Lecture notes: mutating a nanobody against a metal-transporting ATPase

The target is the cadmium, zinc and cobalt-transporting ATPase from Campylobacter, in a sequence that may be only one domain of it.

Target sequence: MCKKFTLKNLECANCASKMEEQISKINGVQSVSINFITTKMKLNYDENMEDEILNRCQSIISKIEPNTIMEIL

Starting nanobody, the first baseline, with residues numbered sequentially along each chain: QVQLQESGGGLVQPGGSLRLSCAASGSIYSNDIVGWYRQAPGKQREPVAISVTPDDPRYAEPVKGRFTISRDNAQNKVYLQMNSLKPEDTAVYYCWLFIVRRARASWGQGTQVTVSS

Predicted complex (target, then binder):
Amino acid sequence: MCKKFTLKNLECANCASKMEEQISKINGVQSVSINFITTKMKLNYDENMEDEILNRCQSIISKIEPNTIMEIL
Amino acid sequence: QVQLQESGGGLVQPGGSLRLSCAASGSIYSNDIVGWYRQAPGKQREPVAISVTPDDPRYAEPVKGRFTISRDNAQNKVYLQMNSLKPEDTAVYYCWLFIVRRARASWGQGTQVTVSS
Repeated sequence: MCKKFTLKNLECANCASKMEEQISKINGVQSVSINFITTKMKLNYDENMEDEILNRCQSIISKIEPNTIMEIL
Repeated sequence: QVQLQESGGGLVQPGGSLRLSCAASGSIYSNDIVGWYRQAPGKQREPVAISVTPDDPRYAEPVKGRFTISRDNAQNKVYLQMNSLKPEDTAVYYCWLFIVRRARASWGQGTQVTVSS
């Protein structure tokens, strides 16, 4: 499964790098890319684990930059 | 779209307690993320408590040990128990829900909490 998201209120480039690194380690995530300039995230993942993966993505984002919220394109 | 409505705010003396409630117009599932944020005048909105799952609550450092987030998914409600309140807890408190299946957040309209002598 490949989905694209906007990261609303993403304001810190170092935070974006930390998010990308931690999200890449989620079980079932095949690849992730976060573009700080466009505020977009591309996520390739196992669709059978979608709810757990999306919960963990937002959990990681909130821990690093609490006002940043992912929203599907 | 799920709508959120807070209640239970008000004026309380330092050391007092309040219980905030948040009613959701739709279902809250166990893998949805719920939380409370607050915004004091002239400040950026900040997290207070975020429950990643019912068994994984997380708190901002200033409120640890004093505030407790909980939820009742059968009634579509989220709660914030606030004990040992301090003047610096004065803010508008917002309920927040991240709907995992839609990858979208909903926010309540806010409830004022004022802690003053």

Nothing here has been measured: the structures are predicted, and the binding outcomes are computational estimates drawn from scores of the predicted interfaces.

Candidate 1. The first mutation is R101→N, in CDR3 of the binder. In the baseline, R101 only grazes the target's D51, an acidic residue. Asparagine is still polar but shorter, and it carries no charge. The mutation is predicted to be strongly deleterious, so the baseline stays. The model no longer settles on a reliable placement of the binder, and no new contacts can be read. Losing a positive charge near an acidic residue may contribute, though so light a contact hardly explains so large a drop.

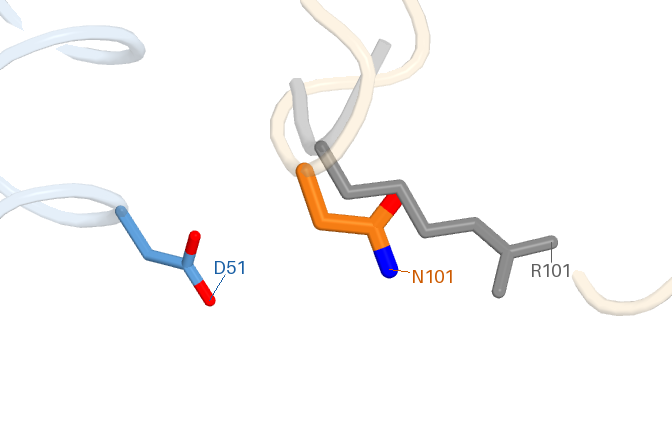
Close-up of R101→N with the target's D51; the old side chain is gray, the new one orange and the target's residues blue. Each close-up shows one of several predicted models, with close polar atoms joined by dashes; the text counts only contacts that most of the models share.

Candidate 2. R58→N changes a CDR2 residue. The arginine makes a hydrogen bond to the target's S59, and asparagine offers a shorter, uncharged polar group in its place. By the score this is neutral, and the baseline is kept. N58 holds no lasting contact with the target, so the hydrogen bond to S59 disappears without a visible penalty. A likely reading is that this polar contact adds little to the predicted binding.

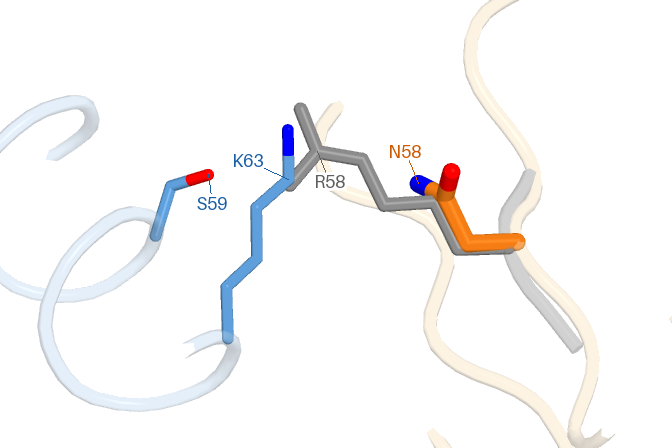
Close-up of R58→N with the target's S59 and K63.

Candidate 3. A103→Y puts a large aromatic residue where CDR3 has a small one. A103 rests against the target's F5, and its backbone pairs with the backbone of the target's I72 through a hydrogen bond. Tyrosine could in principle offer F5 a ring to meet. The candidate is much less likely to bind, by the model, and the baseline is unchanged. The predicted complex loses its definition, so Y103 has no contacts that can be trusted. The probable cause is size: a bulky side chain may not fit where alanine lies close to the target.

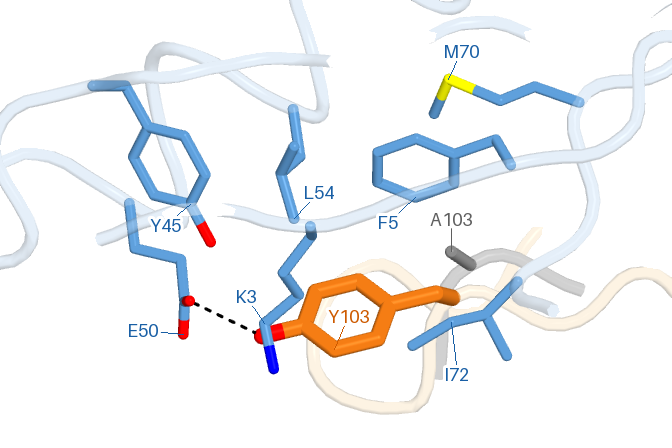
Close-up of A103→Y with the target's K3, F5, Y45, E50, L54, M70 and I72.

Candidate 4. F98→I is also in CDR3. F98 lies against the target's Q58, I69 and M70, a mostly hydrophobic patch. Isoleucine is hydrophobic too, but it is smaller and has no aromatic ring. The result is far inferior to the baseline, which therefore stands. The binder's position on the target becomes uncertain, and none of the phenylalanine's contacts can be confirmed for I98. Hydrophobic character alone seems not to be enough here; the size or the aromaticity of phenylalanine probably matters as well.

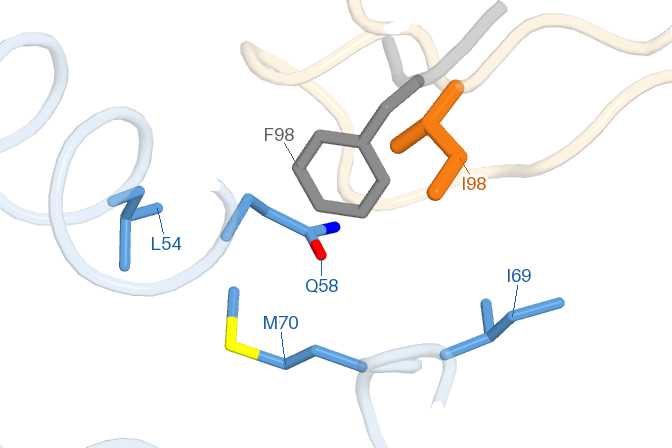
Close-up of F98→I with the target's L54, Q58, I69 and M70.

Candidate 5. A105→S, near the end of CDR3, exchanges one small residue for another and adds a hydroxyl group. A105 sits against the target's I69. The mutation is predicted to be beneficial, and the design carrying S105 becomes the baseline. S105 itself touches I69 only lightly. Elsewhere, the binder's W96 now also meets the target's Q58, while F98 gives up I69 and keeps Q58 and M70. These shifts run in both directions, so the contacts do not clearly account for the gain.

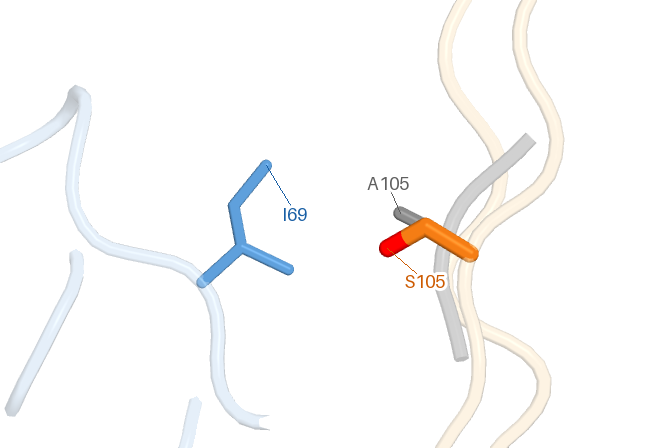
Close-up of A105→S with the target's I69.

Candidate 6. F98→T returns to the CDR3 phenylalanine, which in the current baseline lies against the target's Q58 and M70. Threonine is smaller, more polar and not aromatic. This candidate is predicted to be strongly deleterious, and the baseline carries on unchanged. The model cannot place the complex with any certainty, so T98 has no dependable contacts. Threonine probably cannot cover the hydrophobic side chain of M70 as phenylalanine does.

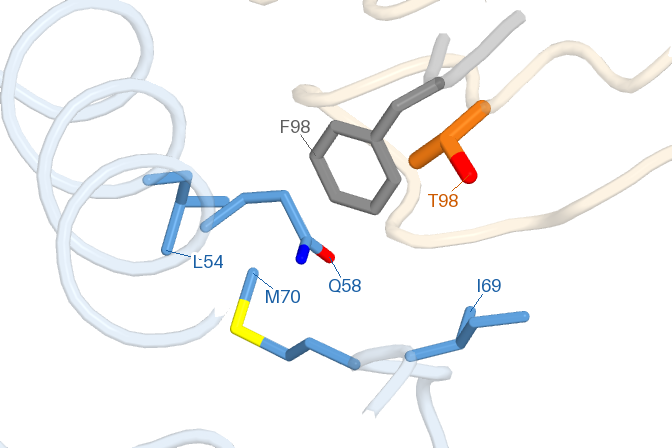
Close-up of F98→T with the target's L54, Q58, I69 and M70.

Candidate 7. I50→L swaps two hydrophobic residues of the same size but different shape, in CDR2. I50 has only slight contact with the target's S62. The mutation scores as neutral, and the baseline keeps I50. L50 touches S62 just as lightly. The one shift is at a distance, where the binder's A103 now also rests against the target's I72. With size and polarity conserved and so little contact at stake, a small effect is unsurprising.

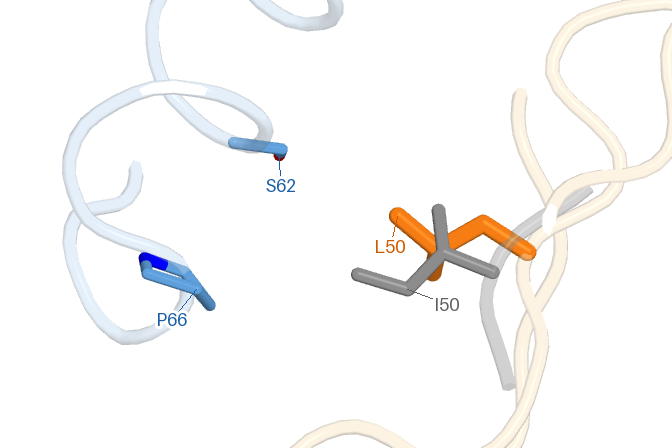
Close-up of I50→L with the target's S62 and P66.

Candidate 8. S105→D places a negative charge in CDR3, at a position where serine lightly touches the target's I69. The model rates the candidate far less likely to bind, and S105 remains in the baseline. The new residue does find partners: D105 forms a salt bridge with the target's K8 and lies against I69. At the same time, the binder's W96 loses its contact with Q58. An attractive charge pair is evidently not sufficient, perhaps because the same charge is also held against hydrophobic I69.

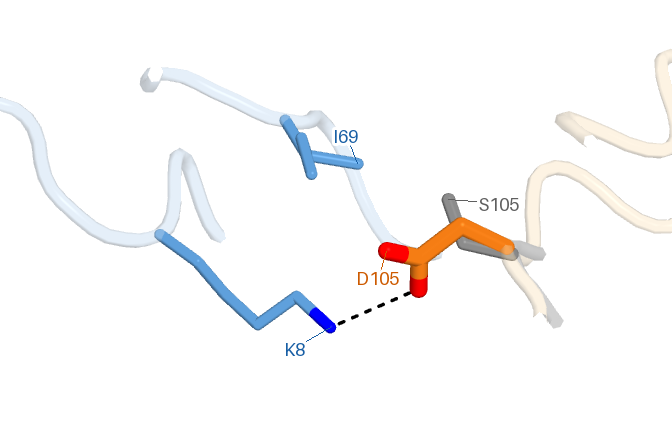
Close-up of S105→D with the target's K8 and I69.

Candidate 9. V100→W enlarges a CDR3 side chain considerably. V100 lies against the target's D51, L54 and N55, on a helix. Tryptophan brings more hydrophobic surface, but also needs much more room. It is predicted to be strongly deleterious, and the baseline is retained. No trustworthy arrangement of the two chains emerges, so the contacts of W100 are unknown. The likeliest explanation is bulk, with the larger side chain crowding the helix that valine meets closely.

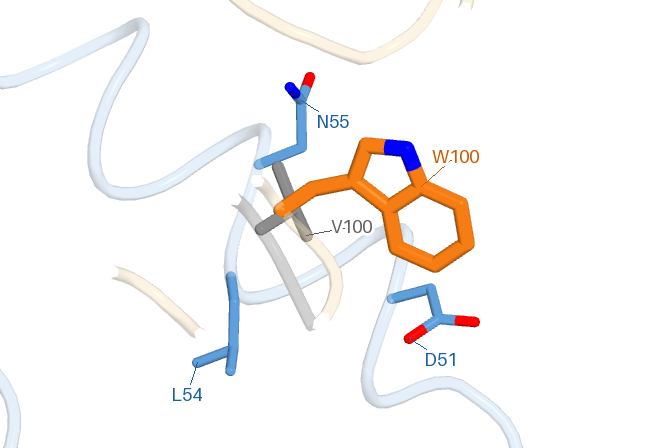
Close-up of V100→W with the target's D51, L54 and N55.

Candidate 10. V100→A goes the other way at the same CDR3 position, trimming the valine that touches D51, L54 and N55 of the target. By the score this candidate is superior, and it becomes the new baseline, now with A100 and S105. A100 meets only N55. The binder's N31 gains contact with D51, but I33 lets go of N55 and R104 loses its salt bridge with the target's E71. On contacts alone one would not expect an improvement; a smaller side chain may simply ease the fit against the helix.

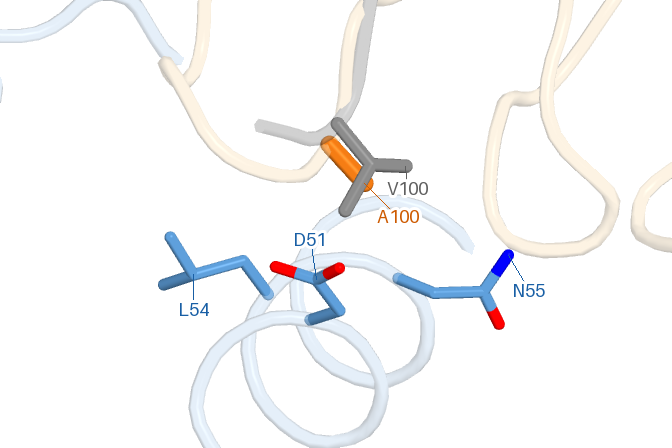
Close-up of V100→A with the target's D51, L54 and N55.

Candidate 11. I33→T is in CDR1. I33 rests against the target's Q58 in the current baseline, and threonine is both smaller and more polar. The mutation is predicted to be strongly deleterious, leaving the baseline as it was. The predicted complex is too uncertain to show what T33 touches. The loss of hydrophobic bulk may be to blame, although this mutation alone cannot separate size from polarity.

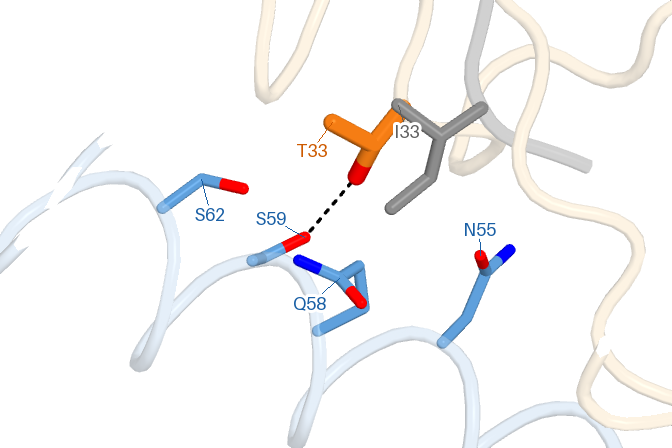
Close-up of I33→T with the target's N55, Q58, S59 and S62.

Candidate 12. I33→V tests a milder change at that CDR1 position: valine is hydrophobic like isoleucine, only slightly smaller. The baseline contact is again with the target's Q58. The candidate nevertheless falls far below the baseline, and I33 is kept. V33 meets both Q58 and S59, and the binder's P47 and I50 gain contacts, with N67 and with S62 and P66 respectively. Against that, N31 loses its contact with D51 and its backbone hydrogen bond to N55, and R45 loses its backbone hydrogen bond to N67. Valine's smaller size may let the binder settle differently, at the cost of these contacts.

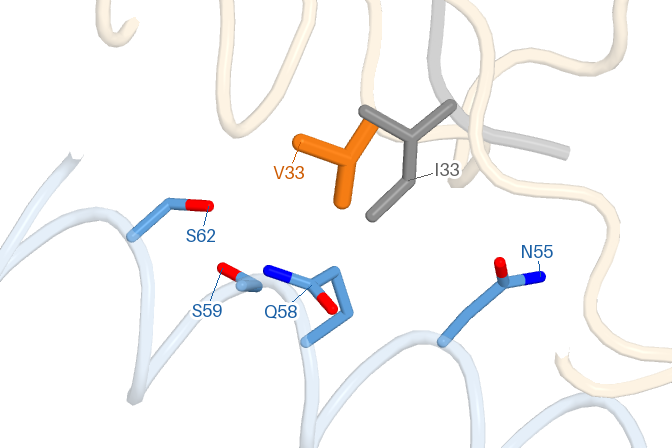
Close-up of I33→V with the target's N55, Q58, S59 and S62.

Candidate 13. S105→P puts proline in CDR3, in place of the serine that lightly touches the target's I69. Proline is nonpolar and restricts the backbone. By the model, this binder is much less likely to bind, and the baseline does not change. Its placement on the target cannot be predicted with confidence, so no contact of P105 can be described. The stiffer backbone is a plausible cause, since serine's own contact with the target is too slight to explain the fall.

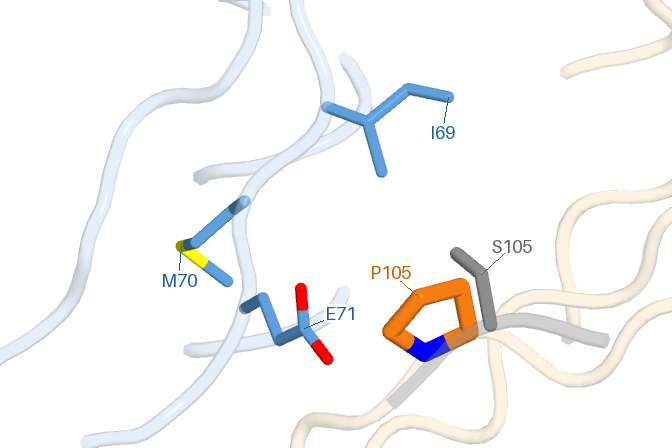
Close-up of S105→P with the target's I69, M70 and E71.

Candidate 14. F98→G removes the whole side chain that CDR3 holds against the target's Q58 and M70. The mutation is predicted to be strongly deleterious, and F98 stays in the baseline. The model gives no dependable view of the complex. Glycine has no side chain with which to cover the hydrophobic M70, which probably explains at least part of the loss.

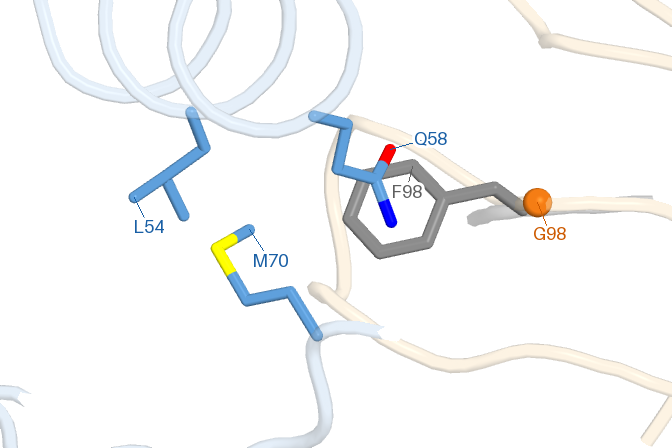
Close-up of F98→G with the target's L54, Q58 and M70.

Candidate 15. A100→R introduces a long, positively charged side chain in CDR3, where alanine lies against the target's N55. The acidic D51 is nearby, so an attraction between charges is conceivable. The candidate scores as far inferior, and the baseline is unaltered. The prediction yields no reliable pose, and with it no sign of a pairing with D51. Size is again the simplest inference, as R100 shares its bulk, though not its chemistry, with the tryptophan tried earlier.

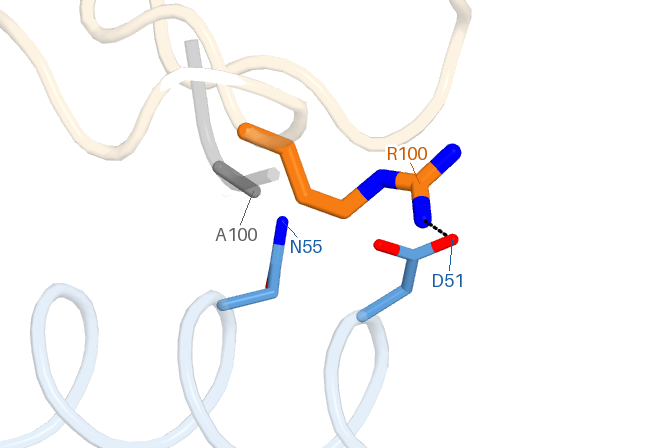
Close-up of A100→R with the target's D51 and N55.

Candidate 16. I50→L appears a second time, now in a baseline that has A100 instead of V100. As before, the CDR2 isoleucine has only a marginal contact with the target's S62. This time the mutation is predicted to be beneficial, and the baseline now carries L50, A100 and S105. L50 touches S62 no more than I50 did, so the contacts leave the gain unexplained. The same mutation was neutral earlier; its effect may depend on the surrounding sequence, or may be too small to be judged consistently.

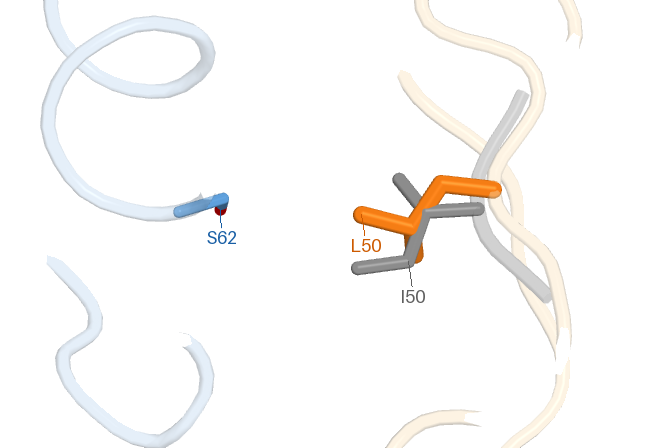
Close-up of I50→L with the target's S62.

Candidate 17. A103→F tries an aromatic residue at this CDR3 position once more, without tyrosine's hydroxyl group. A103 still lies against the target's F5 and shares a backbone-to-backbone hydrogen bond with I72. The mutation is predicted to be strongly deleterious, and A103 is retained. The model again fails to fix the binder's position. Since tyrosine and phenylalanine fare alike, the hydroxyl is unlikely to be the problem, and excess size remains the better inference.

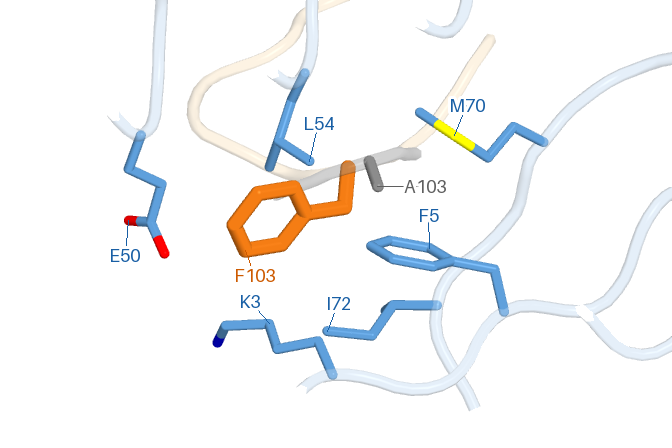
Close-up of A103→F with the target's K3, F5, E50, L54, M70 and I72.

Candidate 18. F98→M replaces the CDR3 phenylalanine with a long, flexible hydrophobic residue. The baseline contacts are with the target's Q58 and M70. The candidate is much less likely to bind, by the model, and the baseline holds. M98 cannot be located reliably against the target. Methionine keeps hydrophobic character and a fair amount of bulk, so its failure suggests that the aromatic ring itself is important.

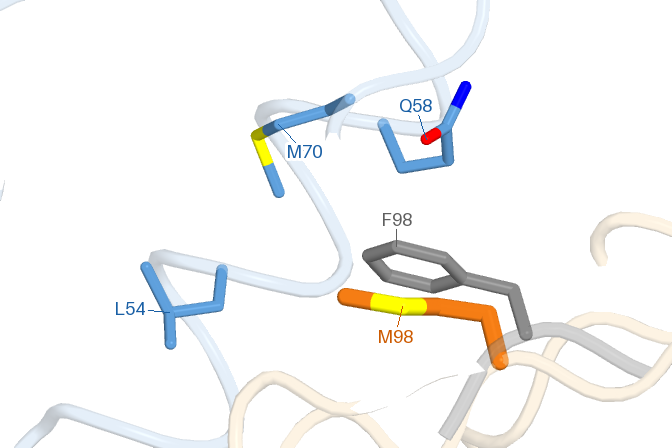
Close-up of F98→M with the target's L54, Q58 and M70.

Candidate 19. N31→L swaps a polar CDR1 residue for a hydrophobic one. N31 lies against the target's D51 and E52, and its backbone makes a hydrogen bond to N55. The mutation is rated neutral, so the baseline keeps N31. L31 meets D51, E52 and also N55, and the backbone hydrogen bond survives. However, the binder's R58 now sits close to the target's R56, and two positive charges repel. That may offset the added contact, which in any case sets a hydrophobic side chain beside acidic residues.

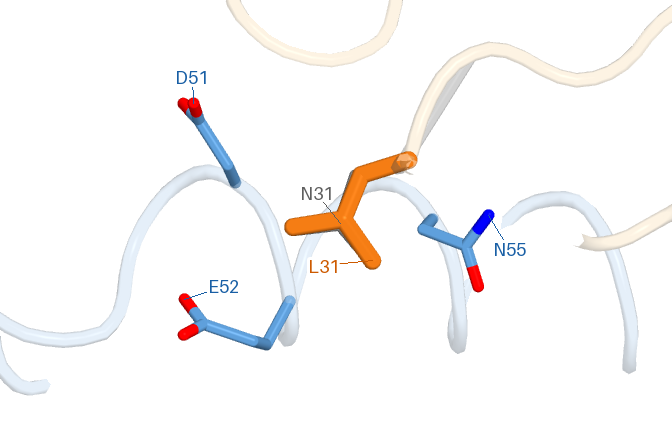
Close-up of N31→L with the target's D51, E52 and N55.

The best design overall is the baseline with I50→L/V100→A/A105→S, predicted to be far superior to the starting nanobody.

Final sequence: QVQLQESGGGLVQPGGSLRLSCAASGSIYSNDIVGWYRQAPGKQREPVALSVTPDDPRYAEPVKGRFTISRDNAQNKVYLQMNSLKPEDTAVYYCWLFIARRARSSWGQGTQVTVSS

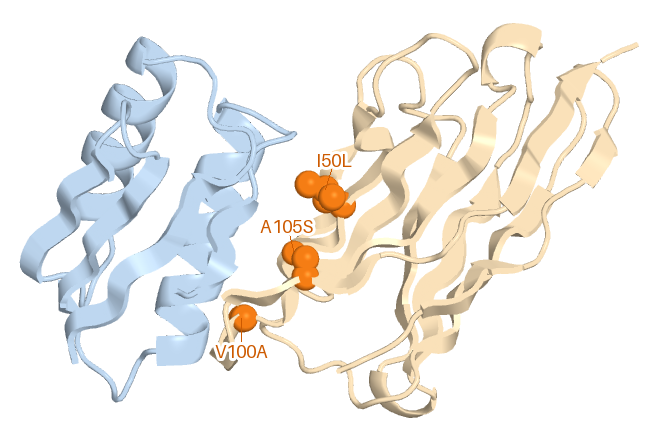
The whole final complex, with the target pale blue, the binder pale orange and the side chains that differ from the start shown as orange spheres.

What this target wants from a binder, as far as the predictions go, is a closely fitted CDR3 with a few exacting positions. F98 is the clearest. Set against the target's Q58 and M70, it tolerates none of isoleucine, threonine, glycine or methionine, so the model favors keeping an aromatic residue there. I33, beside Q58, is similarly strict: even valine is heavily penalized, and threonine fares no better.

Other positions call for small side chains. At 103, next to F5 and I72, alanine is favored over tyrosine and phenylalanine. At 100, facing the helix around N55, alanine is preferred to valine, while tryptophan and arginine are strongly disfavored. At 105, near I69, serine is favored over alanine; aspartate and proline are best avoided, even though aspartate gains a salt bridge with K8.

R101 is worth keeping, although its light contact with D51 does not explain why asparagine is so costly. Positions 58 and 31 look more permissive, since asparagine at the first and leucine at the second are both neutral. Leucine at 50 is at worst harmless, but its benefit appeared in only one of two settings.

The final model also shows W96 against Q58 and I69, a salt bridge between R104 and the target's E71, and backbone hydrogen bonds from V52 to N55 and from R45 to N67. None of these binder residues was mutated, so their importance is untested even by computation. The broader lesson the predictions favor is to preserve the fit first: added bulk or charge did not help in CDR3, even where a partner on the target seemed to be within reach.